Target, a Roadblock/LAMTOR2 domain-containing protein from Pseudomonadota: MPVLQELMDLPGVYGAIEFSCTGELGETRGEIEPDFARILAQMCAANMAIYRMQATGWTQLTGQGGFLPERGFALMTLDHVLMGRDGQAVLAHRAQFDYDLAYRRFNAAIEANP

Starting design, a 77-residue minibinder: QDFGGFLVFEGDGDSDDDDIYEEFLRALLSFAKINKEMLEQTTDPKIIKFLKKKIDKFEHASEKLEKLIEKERKKKQ

Predicted structure:
């Protein structure tokens, strides 16, 4: 997993959290209202669990591995972004957020830790 | 090419009067609706039970966000 501080360096990011697969809030960076951070951790974990079950179903149906298309999610509002994957999520200002750079940052951590 | 992209959901942003919590609540409710619709197309009972449990946790967290919003609105009164 990448160090949370590295995610804070992404354009527009003003907060970051770690969360467990059961929705427990881990470390945070930035000023995030504590109840909001806990709510986000629960939602991120539930969303990832739902997505993985669906991706597992596709793998079983097709017999194909390595073709899992999704490893995370981005939820975009008018002014804000929540982008996350297994164990980590960032909050960002939408106007400054660079989705492609953030995506590469999350995936670089996966490649660096085979 | 790399198909390991992220699933992107865009919430229903309303007006300039919405704060960050209201913006996220609307987006998350839209997400919950989509996931419940996707769940209906799953046929394995064990998977259905597991997914319903996770969706319930998601909806409980959304209810907590609604309470946070109400708390913040009362502070402005």
């Amino acid at each position: 997993m990448p160090v949370l501080q590295e995610l804070m360096d992404l354009p527009g990011v003003y907060g970051a959290i770690e969360f467990s697969c059961t929705g427990e809030l881990g470390e945070t960076r930035g000023e995030i209202e504590p109840d909001f951070a806990r709510i986000l951790a629960q939602m991120c974990a539930a969303n990832m669990a739902i997505y993985r079950m669906q991706a597992t179903g596709w793998t079983q149906l097709t017999g194909q591995g390595g073709f899992l298309p999704e490893r995370g999610f981005a939820l975009m509002t008018l002014d804000h972004v929540l982008m996350g994957r297994d164990g980590q999520a960032v909050l960002a200002h939408r106007a400054q957020f660079d989705y492609d750079l953030a995506y590469r940052r999350f995936n670089a951590a996966i490649e660096a830790n085979p | 090419q790399d198909f390991g992209g992220f699933l992107v959901f865009e919430g229903d942003g309303d007006s300039d009067d919405d704060d960050i919590y209201e913006e996220f609540l609307r987006a998350l409710l839209s997400f919950a609706k989509i996931n419940k619709e996707m769940l209906e197309q799953t046929t394995d009972p064990k998977i259905i039970k597991f997914l319903k449990k996770k969706i319930d946790k998601f909806e409980h967290a959304s209810e907590k966000l609604e309470k946070l919003i109400e708390k913040e609105r009362k502070k402005k009164q």

At the site, the binder's strand paired with the target strand around Ala74 and Met76. Its two helices covered a largely hydrophobic surface running from target Phe36 to Met53 and including Leu75. All structures here were predicted, and the binding outcomes were computed from them rather than measured.

## Variant 1

Threonine in place of Ile55 and arginine in place of Lys64, both in the binder's second helix, were computed to be unfavorable. Ile55 had grazed target Ile50, and Lys64 had rested on target Ile39. No reliable pose emerged, and these modest contacts did not explain the decline.

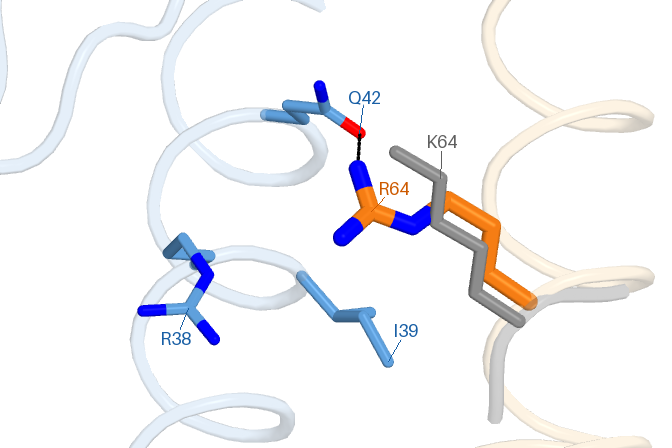
Arginine in place of Lys64 near target Arg38, Ile39 and Gln42, with the old side chain gray, the new one orange and target residues blue. Each close-up shows one of several predicted models, with close polar atoms joined by dashes; the discussion ignores those that don't recur across predictions.

## Variant 2

With alanine in place of Glu23 and tyrosine in place of Phe24 in the first helix, computed binding fell sharply. Glu23 had hydrogen-bonded to target Thr77, while Phe24 sat among target Phe36, Leu75, Leu82 and Leu91. The pose became uncertain, perhaps because hydrogen bonds were removed and a hydroxyl entered a greasy pocket.

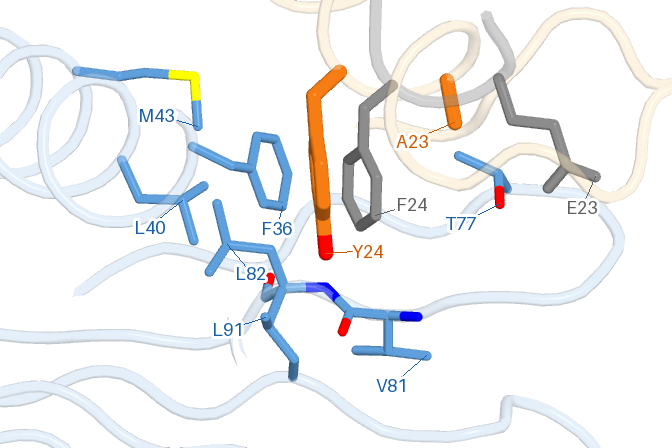
Alanine in place of Glu23 and tyrosine in place of Phe24, with target Phe36, Thr77 and Leu82.

## Variant 3

Tyrosine in place of strand residue Phe9 and arginine in place of Glu23 were predicted to be damaging. Phe9 had made backbone bonds to target Ala74 and Met76. Arginine might have complemented target Asp79, but could have fit poorly where Glu23 had hydrogen-bonded. The model gave no dependable placement.

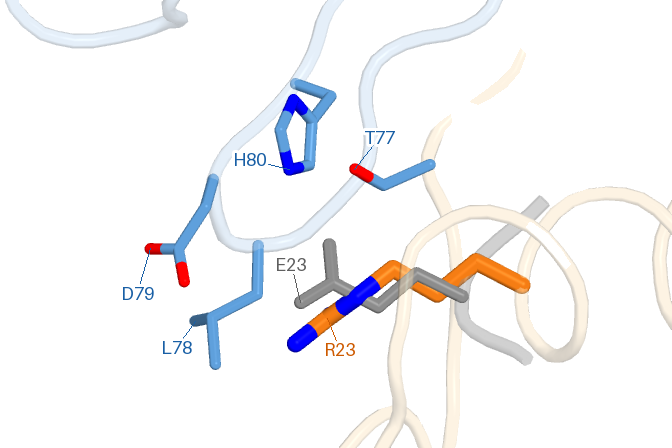
Arginine in place of Glu23, with target Thr77, Leu78 and Asp79.

## Variant 4

The modelled interface deteriorated with serine in place of strand residue Leu7 and isoleucine in place of second-helix Leu51. Leu7 had paired with the backbone of target Gly72 and Ala74, and Leu51 had touched target Ile50 and Met53. Serine may have supported the strand less well, though the pose remained unresolved.

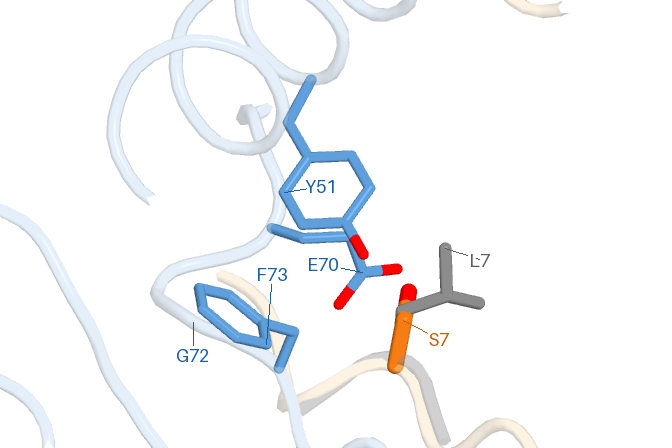
Serine in place of Leu7, with target Tyr51, Gly72 and Phe73.

## Variant 5

Methionine in place of Gly4, isoleucine in place of Phe9 and leucine in place of Ser15 lowered computed binding. In the loops flanking the binder's strand, Gly4's backbone had bonded to target Tyr103 and Ser15 had brushed target Leu78. Losing glycine's flexibility may have mattered, but no trustworthy structure was obtained.

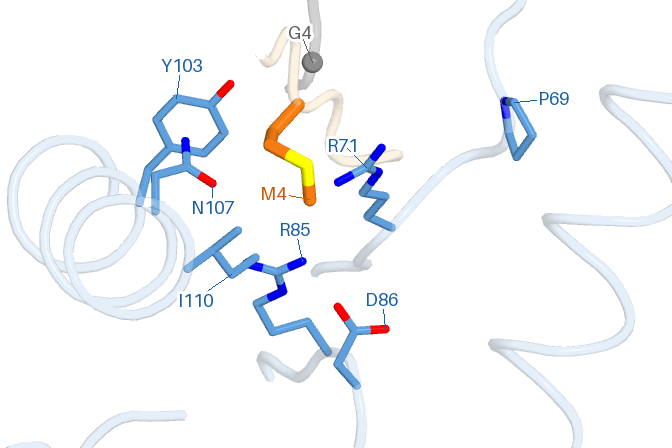
Methionine in place of Gly4, with target Arg85, Tyr103 and Asn107.

## Variant 6

Histidine in place of Phe58 and lysine in place of Ala61 were predicted to be highly damaging. Both second-helix residues had lain against target Met43, with Phe58 also reaching target Ala46. Greater polarity and lysine's length probably suited this nonpolar patch poorly, and the docking became unreliable.

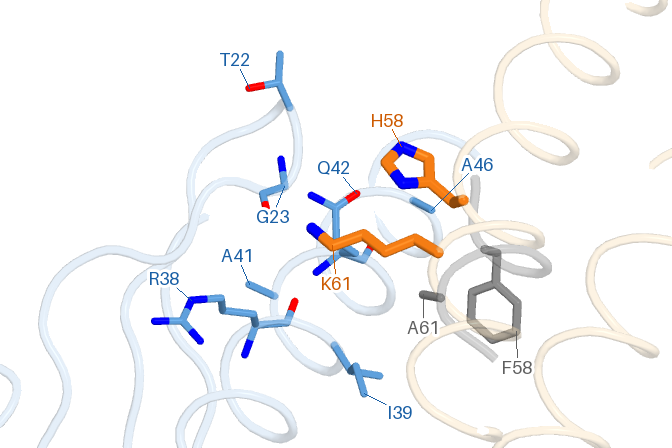
Histidine in place of Phe58 and lysine in place of Ala61, overlaid on the earlier pose near target Ile39, Gln42 and Ala46.

## Variant 7

Computed binding went down with histidine in place of Ile20 and methionine in place of Leu65. From different helices, both original residues had contacted target Phe36. No firm pose was found, possibly because a polar ring and a more flexible chain covered it less well.

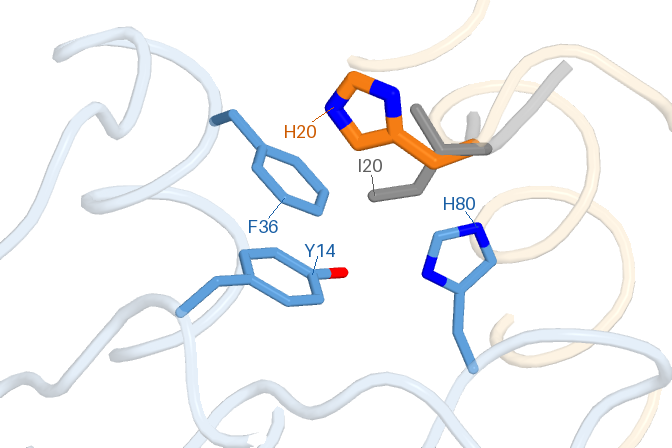
Histidine in place of Ile20, with target Tyr14, Phe36 and His80.

## Variant 8

Leucine in place of Tyr21, arginine in place of Lys54 and phenylalanine in place of Leu65 were computed to be unfavorable. Across the two helices, Tyr21 and Leu65 had met target Phe36, while Lys54 lay on target Ala49 and Ile50. Reshaping the cover over Phe36 may have spoiled the fit, but the placement was uncertain.

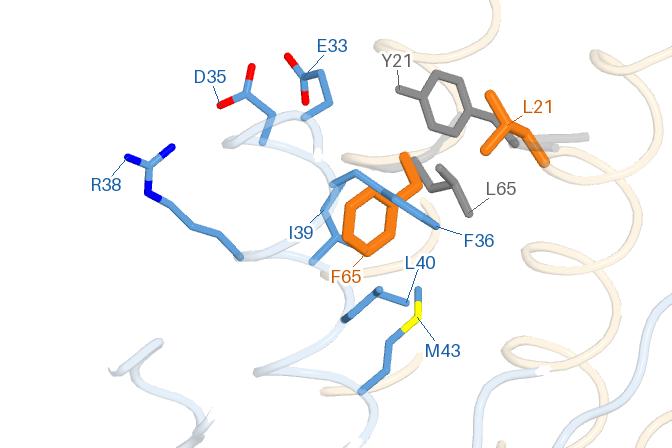
Leucine in place of Tyr21 and phenylalanine in place of Leu65, overlaid on the earlier pose near target Phe36 and Ile39.

## Variant 9

Tyrosine in place of Phe58 was predicted to be advantageous and gave the current lead. The ring kept target Ala46, left Met43 and gained a hydrogen bond to Asn47. Binder Phe24 and Phe31 now reached target Met43, although a few other contacts lapsed. The hydroxyl apparently supplied a polar partner without sacrificing aromatic packing.

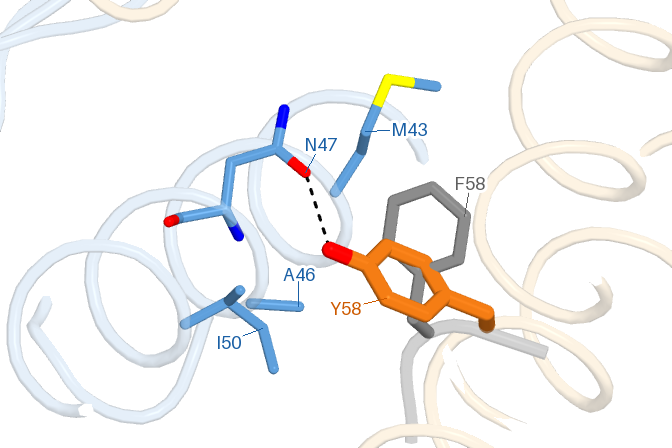
Tyrosine in place of Phe58, with target Met43, Ala46 and Asn47.

## Variant 10

With glutamine in place of Glu10, proline in place of Leu51 and arginine in place of Lys71, the modelled interface deteriorated badly. Strand residue Glu10 had formed a salt bridge with target Arg94, and second-helix Lys71 another with target Asp35. No credible pose remained. Glutamine removed a charge, and proline may have distorted the second helix.

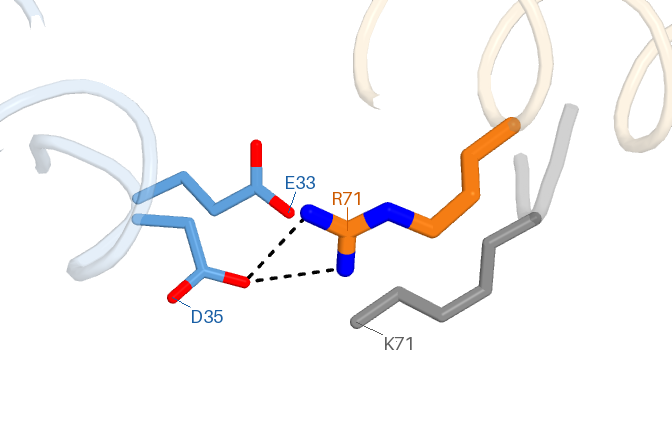
Arginine in place of Lys71, with target Glu33 and Asp35.

## Variant 11

Tyrosine in place of loop residue Gly5, threonine in place of Glu23 and leucine in place of Phe24 sent computed binding steeply down. Gly5 had only skimmed the target. Leucine probably underfilled Phe24's pocket, and threonine may have fallen short of Glu23's partners around target Thr77, though the new arrangement could not be established.

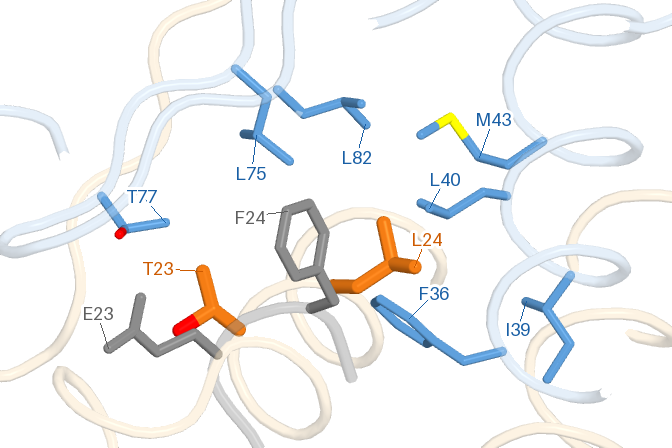
Threonine in place of Glu23 and leucine in place of Phe24, with target Phe36, Leu75 and Thr77.

## Variant 12

The modelled interface improved with glycine in place of Phe6 and glutamine in place of Glu23, and both were carried forward. Loop position 6 lost its packing on target Phe73, Met83 and Tyr103. Gln23 kept the bond to target Thr77 and added one to Asp79, while binder Asp14 engaged target Leu78. Removing repulsion from Asp79 plausibly outweighed the lost ring, but neither substitution was tested alone.

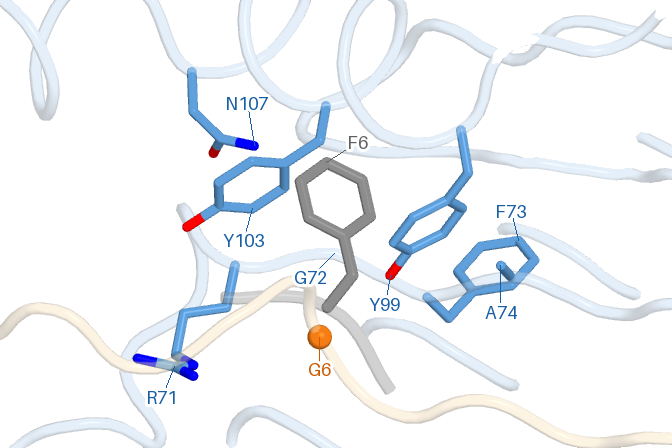
Glycine in place of Phe6, with target Gly72, Phe73 and Tyr103.

## Variant 13

Isoleucine in place of strand residue Val8, glutamine in place of Ile20 and arginine in place of Lys54 were computed to be strongly unfavorable. Position 8 stayed marginal. Gln20 gained a hydrogen bond to target Tyr14 but lost Leu91, Arg54 retained only target Ile50, and binder Phe24 lost target Leu40. The new bond seemingly could not repay the lost packing.

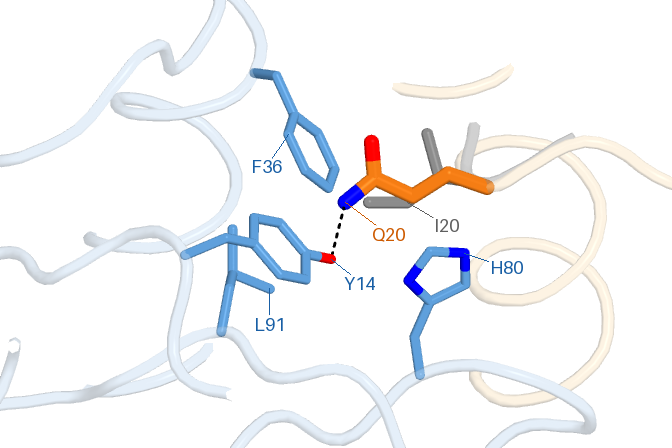
Glutamine in place of Ile20, with target Tyr14, Phe36, His80 and Leu91.

## Variant 14

Glutamate in place of Gln23 and leucine in place of Ala27 were predicted to be severely damaging. The pose was indeterminate. Glutamate presumably restored repulsion from target Asp79, and leucine may have crowded target Leu75, where the first helix had presented only alanine's methyl group.

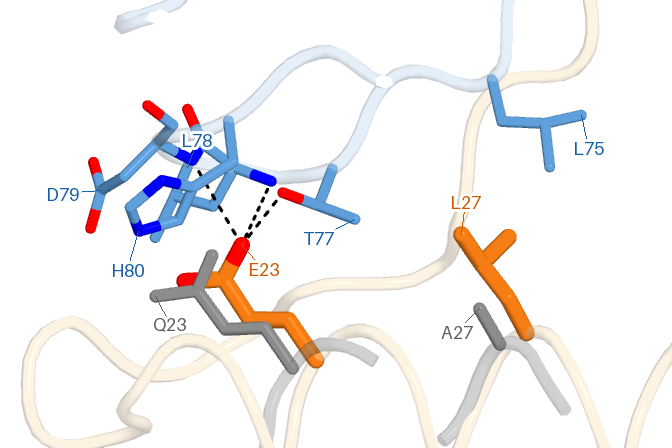
Glutamate in place of Gln23 and leucine in place of Ala27, with target Leu75, Thr77 and Asp79.

## Variant 15

Computed binding dropped heavily with aspartate in place of Leu51, phenylalanine in place of Tyr58 and leucine in place of Glu72, all in the second helix. No convincing pose was produced. Losing the bond to target Asn47 and putting a charge near target Ile50 may have outweighed any relief of Glu72's repulsion from target Glu33.

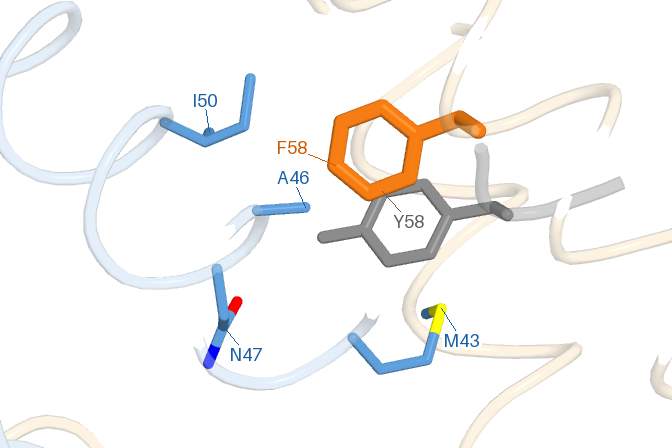
Phenylalanine in place of Tyr58, with target Ala46, Asn47 and Ile50.

## Variant 16

Valine in place of Phe3, tryptophan in place of Gly6 and threonine in place of Lys54 raised computed binding, giving the current lead. Where glycine had made glancing contact, Trp6 spread across target Arg71, Phe73, Met83, Arg85, Tyr103 and Phe106. Val3, in the same loop, left target Gly66, and Thr54 kept only target Ile50. The broad indole ring was the likeliest contributor, though it was not isolated.

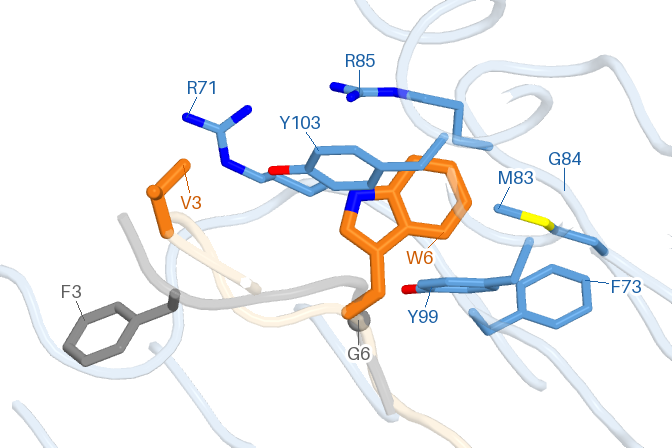
Valine in place of Phe3 and tryptophan in place of Gly6, with target Phe73, Met83, Arg85 and Tyr103.

## Variant 17

Proline in place of first-helix Ile20 was computed to be very unfavorable. It kept target His80 but lost Phe36 and Leu91. Binder Asp14 also released target Leu78, and binder Asp18 approached the like-charged target Asp79. The compact, rigid ring apparently could not replace isoleucine's packing.

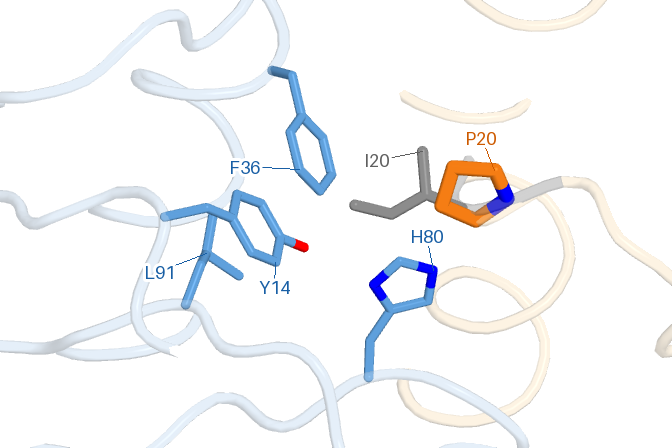
Proline in place of Ile20, with target Phe36, His80 and Leu91.

## The best design and the target's preferences

Variant 16 was the best overall, with a confidently modelled interface and far better predicted binding than the start. It carried Val3, Trp6, Gln23, Thr54 and Tyr58.

Final sequence: QDVGGWLVFEGDGDSDDDDIYEQFLRALLSFAKINKEMLEQTTDPKIIKFLKKTIDKYEHASEKLEKLIEKERKKKQ

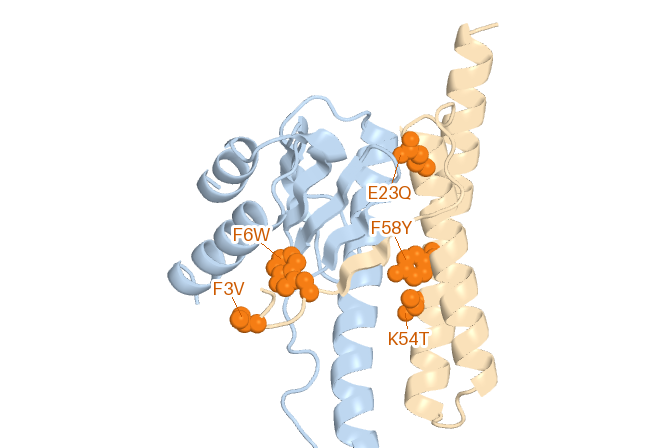
The whole final complex, with the target pale blue, the binder pale orange and side chains differing from the start as orange spheres.

The predictions favored a hydrophobic center, with binder Phe24 in the pocket of target Phe36, Leu75 and Leu82, flanked by Ile20 and a small Ala27, and with Tyr21 and Leu65 covering Phe36. Binder residues 7, 9 and 11 provided backbone pairing, and tryptophan appeared to suit position 6 beside target Phe73 and Tyr103.

At the polar edges, the models favored tyrosine at binder position 58 for target Asn47, the only gain isolated, and neutral glutamine at 23 beside target Asp79. The best design also kept salt bridges from binder Glu10 and Lys71. The predictions argued against proline in the helices, polar replacements at 20, reshaping Phe24, and bulk at 27 or 61, although most of these warnings came from combined substitutions.